The surface this nanobody covers is a patch of helices and loops on a carrier domain-containing protein from Photobacterium, where hydrophobic side chains sit among hydroxyl groups and acids. All structures and binding outcomes here come from computation, and none has been measured.

Target sequence: MKGSTMNKAEIINELCQYLETEVEDFCRETHLDTSFSRLGLDSMGHVQLSAILEKHTGQEIDPTLGFDYPTINSLINHLFSTAEEPANAL

Starting nanobody: QVQLQESGGGLVQPGGSLRLSCAASGSIPSIDLVGWYRQVPGKERELVATILGESYRKFADSARGRFTISRGNAKNTVYLQMNNLKPEDTAVYYCWSVGGRSPPSRTWGQGTQVTVSS

Numbering runs sequentially along each chain, without an antibody numbering scheme. Each trial makes one replacement in the binder and is compared with the baseline, the best design so far.

## Trial 1: position 56

Q: What does aspartate in place of Tyr56, in CDR2, do?

A: Predicted affinity falls. The tyrosine packs against the target's Val47, whereas the variant has no reliable pose. A negative charge may be unwelcome beside this hydrophobic spot on an acidic surface. Tyr56 stays.

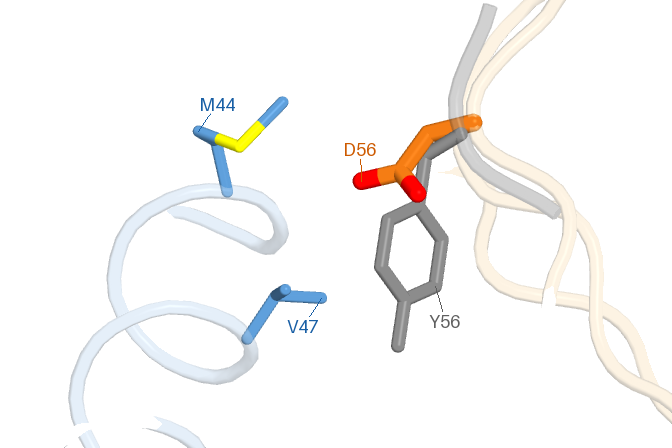
Aspartate (orange) in place of Tyr56 (gray), with the variant overlaid on the earlier pose and the target's Met44 and Val47 in blue. Throughout, dashed lines are the polar contacts of just the one model drawn; the text follows the consensus of the predictions, so the two can differ.

## Trial 2: position 33

Q: How does phenylalanine in place of Leu33, in CDR1, fare?

A: It scores below the baseline. The leucine only grazes the target's Ser43, Val47, Pro63 and Thr64. A ring might reach farther, but this variant cannot be placed with confidence, so contacts offer no explanation. Leu33 remains.

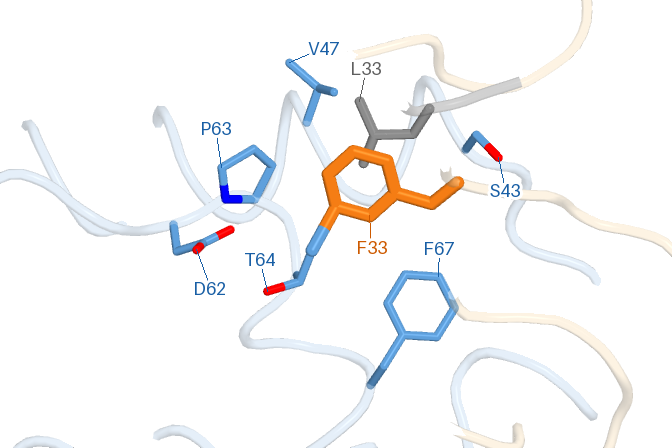
Phenylalanine in place of Leu33, near the target's Ser43, Val47, Pro63, Thr64 and Phe67.

## Trial 3: position 102

Q: What follows from glutamine in place of Ser102, in CDR3?

A: The replacement is predicted to be harmless, with no gain. Serine packs and hydrogen-bonds with the target's Ser37, while glutamine finds no lasting partner. The binder's Leu52 also loses its packing on the target's Ser43. These contacts appear dispensable, but the baseline stands.

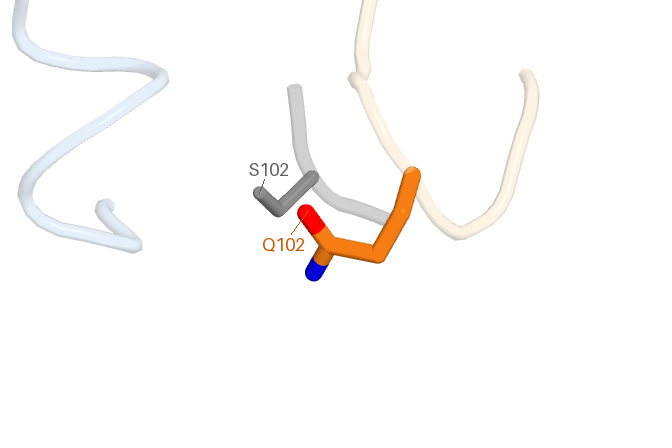
Glutamine in place of Ser102, with the old binder overlaid on the new pose and no target residue close enough to draw.

## Trial 4: position 96

Q: What about methionine in place of Trp96, at the base of CDR3?

A: It scores far above the baseline. Both side chains pack on the target's Thr64, and the gains lie elsewhere: the binder's Leu33 now packs on the target's Pro63, and its framework Tyr37 packs and hydrogen-bonds with the target's Asp62. A slimmer, flexible side chain plausibly lets this target loop settle closer. Met96 enters the baseline.

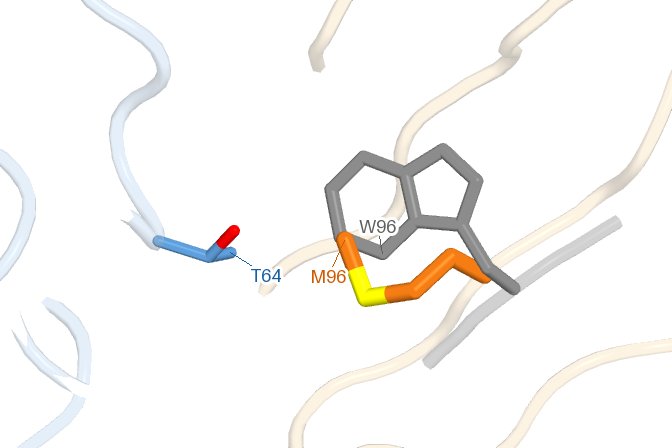
Methionine in place of Trp96, beside the target's Thr64.

## Trial 5: position 106

Q: How does tyrosine in place of Arg106, in CDR3, compare?

A: It is predicted to be harmful. Arginine forms a salt bridge with the target's Asp68 and lies against Thr64 and Phe67; tyrosine offers just a hydrogen bond to Asp68. The binder's Leu33 and Met96 also lose packing. A neutral hydroxyl seems a poor substitute for the charge, and Arg106 stays.

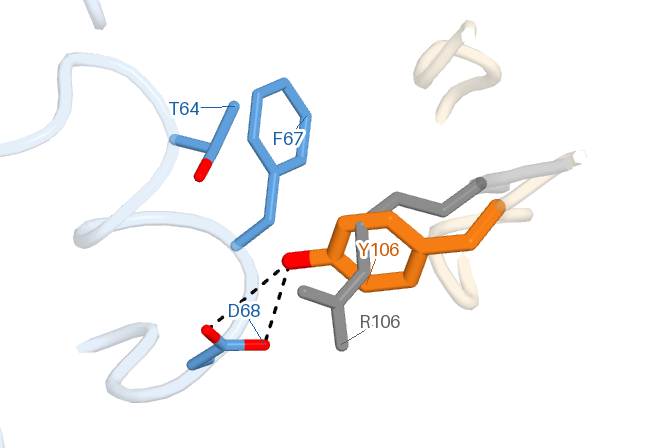
Tyrosine in place of Arg106, with the old binder overlaid on the new pose, near the target's Thr64, Phe67 and Asp68.

## Trial 6: position 98

Q: What happens with tryptophan in place of Val98, in CDR3?

A: Predicted affinity falls sharply. Valine packs on the target's Phe67, but the tryptophan variant yields no trustworthy pose. The large indole may simply not fit, although that cannot be read from contacts. Val98 is kept.

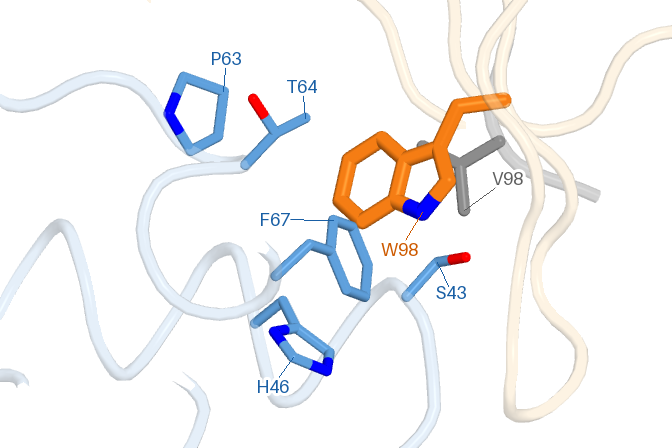
Tryptophan in place of Val98, near the target's His46, Thr64 and Phe67.

## Trial 7: position 58

Q: What is the effect of asparagine in place of Lys58, in CDR2?

A: It is expected to reduce affinity greatly. Lysine makes a salt bridge with the target's Glu54, while the short, neutral asparagine merely brushes Glu54, Ile61 and Pro63. New packing by the binder's Leu47 and Pro104 does not compensate. Charge and reach both probably matter, and Lys58 remains.

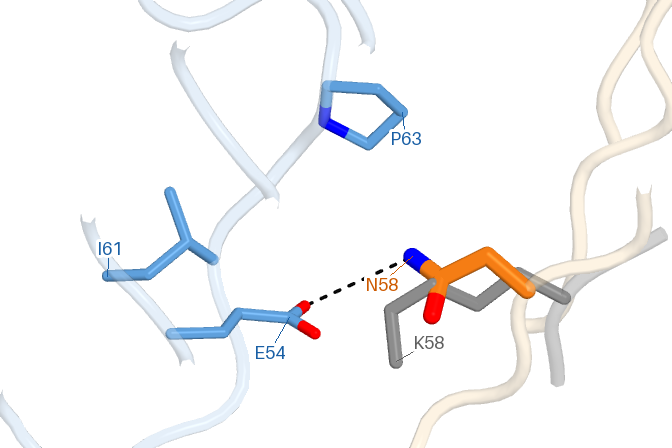
Asparagine in place of Lys58, near the target's Glu54, Ile61 and Pro63.

## Trial 8: position 52

Q: Where does phenylalanine in place of Leu52, in CDR2, leave the design?

A: It scores about level with the baseline. The ring keeps leucine's packing on the target's Met44 and adds Val47. Elsewhere, the binder's Leu47 and Pro104 gain packing, but its Asp61 lets go of the target's Glu60. The changes may cancel, and Leu52 stays.

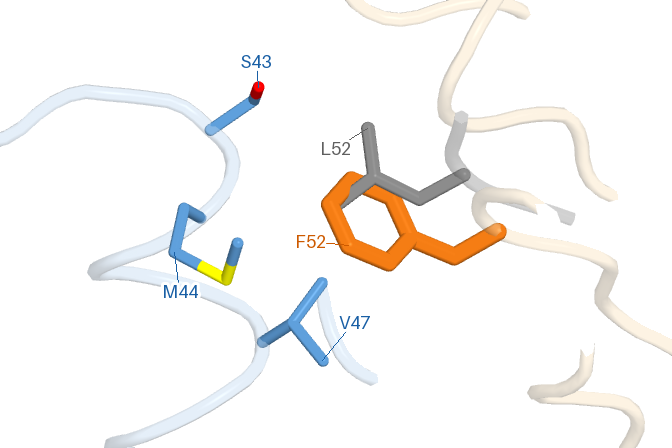
Phenylalanine in place of Leu52, by the target's Ser43, Met44 and Val47.

## Trial 9: position 103

Q: What comes of asparagine in place of Pro103, in CDR3?

A: Predicted affinity holds steady. Proline packs on the target's Ser37, which asparagine hardly reaches. As in trial 3, contact with that serine seems worth little. The baseline keeps Pro103.

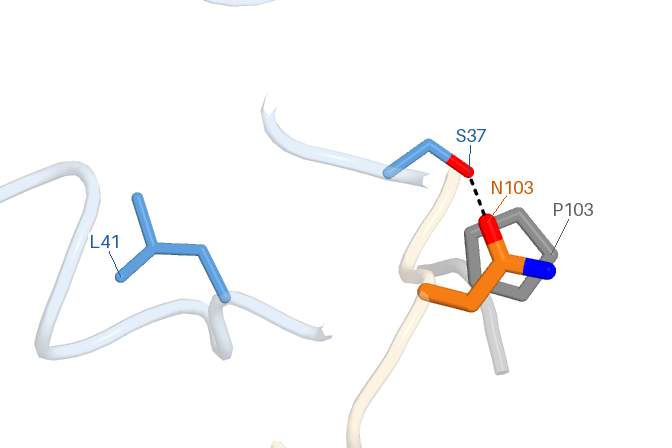
Asparagine in place of Pro103, near the target's Ser37 and Leu41.

## Trial 10: position 56

Q: How does asparagine in place of Tyr56 fare?

A: It is predicted to be harmless. Packing on the target's Val47 disappears, but the binder's Asp32 gains a hydrogen bond to the target's Ser43, and its Lys58 gains one to the backbone of the target's Ile61. The ring is thus replaceable, which suggests that charge was the trouble in trial 1, though that baseline differed. Tyr56 is retained.

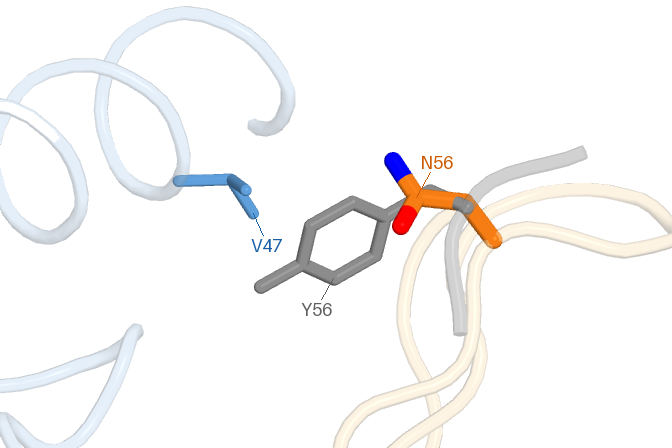
Asparagine in place of Tyr56, near the target's Val47.

## Trial 11: position 104

Q: What does tyrosine in place of Pro104, in CDR3, bring?

A: It scores much the same as the baseline. Either ring packs on the target's Phe67, so tyrosine can apparently do proline's job. The binder's Leu47 gains some packing while its Leu33 and Arg106 lose some. Pro104 stays.

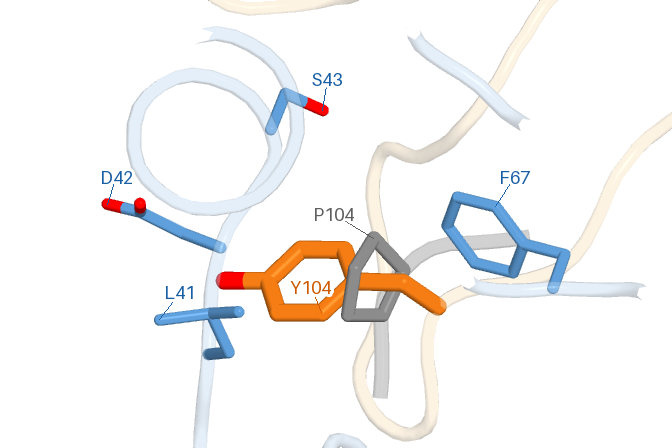
Tyrosine in place of Pro104, near the target's Asp42, Ser43 and Phe67.

## Trial 12: position 33

Q: What does phenylalanine in place of Leu33 do on the present baseline?

A: Predicted affinity rises. Leucine packs on the target's Val47 and Pro63; phenylalanine keeps both and adds Ser43, His46, Thr64 and Phe67. The backbone of the binder's Ile31 gains a hydrogen bond to the target's Ser43, and the binder's Leu47 and Tyr56 gain packing, though its Met96 and Arg106 lose some.

The same replacement scored below the baseline in trial 2, and the only difference is methionine at position 96. Perhaps the tryptophan there left the ring too little room. Phe33 is carried forward.

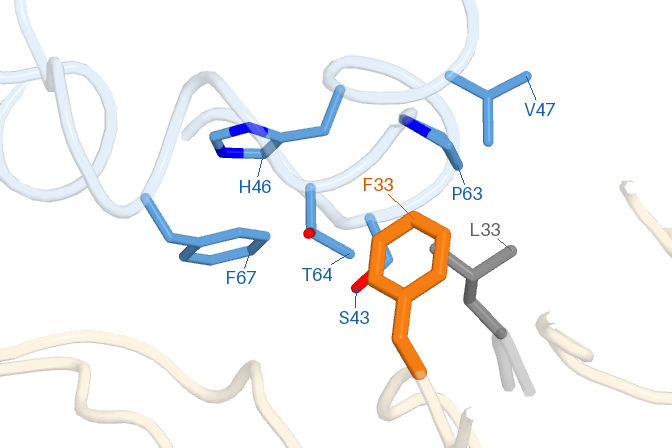
Phenylalanine in place of Leu33, among the target's Ser43, His46, Val47, Pro63, Thr64 and Phe67.

## Trial 13: position 104

Q: And glycine in place of Pro104?

A: It is predicted to be very harmful. Proline's packing on the target's Phe67 dwindles to a graze. The binder's Arg106 picks up that target residue, but its Phe33 loses it, and its Ile31 and Tyr56 lose contacts too. Since tyrosine was tolerated, this position probably needs some bulk, or a backbone less flexible than glycine's. Pro104 remains.

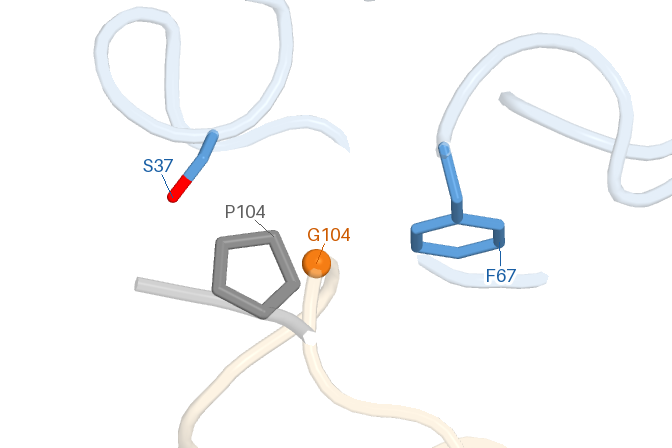
Glycine in place of Pro104, near the target's Ser37 and Phe67.

## Trial 14: position 33

Q: How does valine in place of Phe33 compare?

A: It scores far below the baseline. Of the ring's target partners, valine packs only on Ser43, and the binder's Tyr56 loses the target's Pro63. Valine is hydrophobic but seems too short to span the site. Phe33 stays.

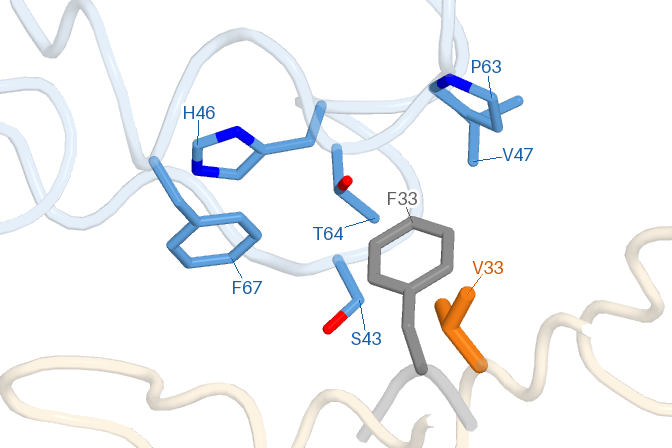
Valine in place of Phe33, with the target's Ser43, His46, Val47, Pro63, Thr64 and Phe67.

## Trial 15: position 33

Q: What happens with threonine in place of Phe33?

A: Predicted affinity falls steeply. The ring's broad packing gives way to faint contact with the target's Ser43 and Thr64. The binder's Asp32 takes over from Ile31 in hydrogen-bonding to Ser43, and its Leu52 shifts from the target's Met44 to Pro63. Threonine is about valine's size, so lost bulk is the likely common cause. Phe33 is kept.

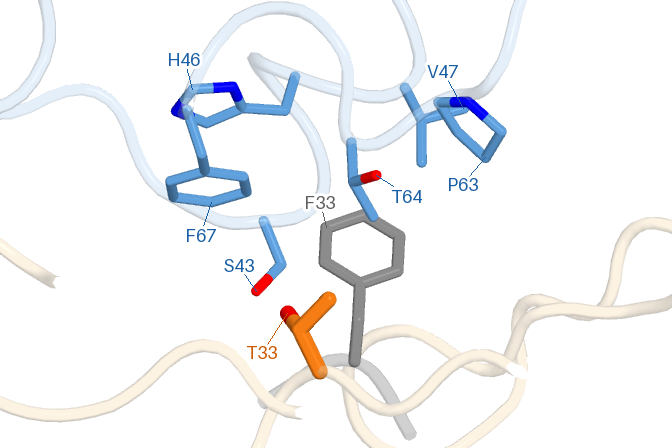
Threonine in place of Phe33, with the target's Ser43, His46, Val47, Pro63, Thr64 and Phe67.

## Trial 16: position 31

Q: What is the effect of aspartate in place of Ile31, in CDR1?

A: It is expected to enhance affinity. Isoleucine hydrogen-bonds to the target's Ser43 through its own backbone. Aspartate keeps that bond, packs on Ser43 and adds a bond to the serine's backbone. Carboxylates suit the free backbone NH groups at the start of a helix, which may outweigh repulsion from the target's nearby Asp42. Asp31 joins the baseline.

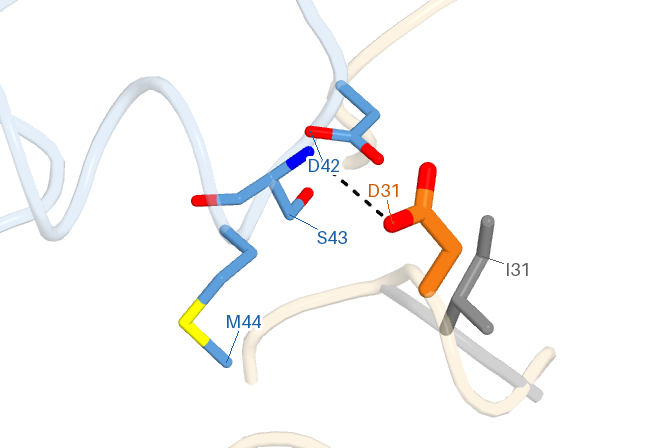
Aspartate in place of Ile31, beside the target's Asp42, Ser43 and Met44.

## Trial 17: position 100

Q: What follows from asparagine in place of Gly100, in CDR3?

A: Predicted affinity barely moves. Glycine skims the target's Ser43 and Phe67, whereas asparagine hydrogen-bonds to the backbone of its Leu41. The binder's Asp31 also gains a bond to the target's Ser43. Such bonds may only repay the cost of displacing water. Gly100 stays.

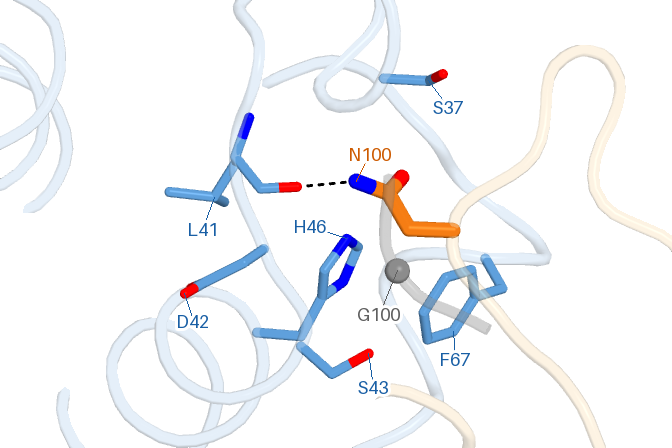
Asparagine in place of Gly100, near the target's Leu41, Ser43 and Phe67.

## Trial 18: position 99

Q: How does serine in place of Gly99, in CDR3, fare?

A: It is predicted to be harmless, without benefit. Glycine lightly touches the target's Ser43 and Phe67, and serine only the latter. The binder's Pro104 moves from the target's Phe67 to Ser37, so its value may lie partly in shaping the loop. Gly99 remains.

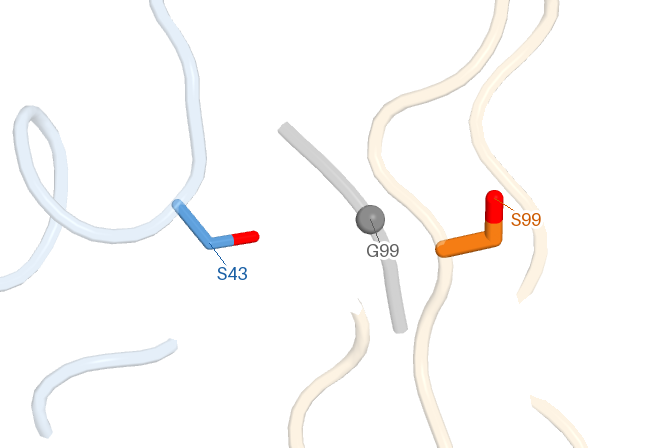
Serine in place of Gly99, near the target's Ser43.

## What this target wants

The best design comes from trial 16 and carries Asp31, Phe33 and Met96. It scores far above the starting nanobody, and its interface is modelled with confidence.

Final nanobody: QVQLQESGGGLVQPGGSLRLSCAASGSIPSDDFVGWYRQVPGKERELVATILGESYRKFADSARGRFTISRGNAKNTVYLQMNNLKPEDTAVYYCMSVGGRSPPSRTWGQGTQVTVSS

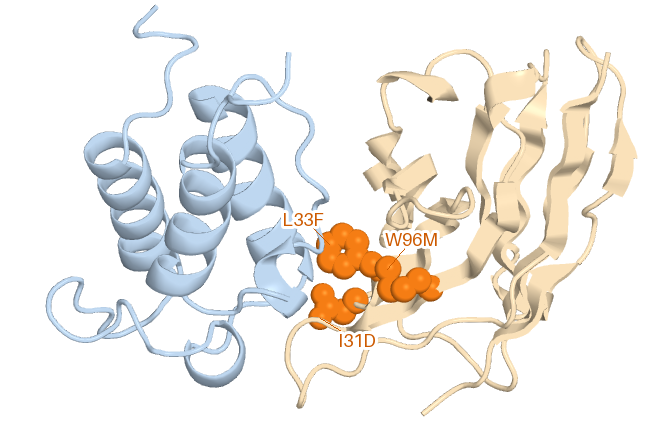
The final complex, with the target in pale blue, the binder in pale orange and the side chains that differ from the start as orange spheres.

At the center, the predictions favor a large aromatic side chain at binder position 33, spanning the target's Ser43, His46, Val47, Pro63, Thr64 and Phe67, together with the slimmer methionine at position 96. They favor a compact valine at 98 and proline or tyrosine at 104, both facing the target's Phe67.

Around that core, they favor long, positive side chains at 58 and 106, paired with the target's Glu54 and Asp68, and aspartate at 31 to bond with its Ser43. The binder's framework Tyr37 and Leu47 meet the target's Asp62, though neither was varied. Binder positions 52, 99, 100, 102 and 103 accept the replacements tried without gain.

The predictions weigh against small side chains at 33, tryptophan at 96 or 98, glycine at 104, aspartate at 56 and giving up either salt bridge.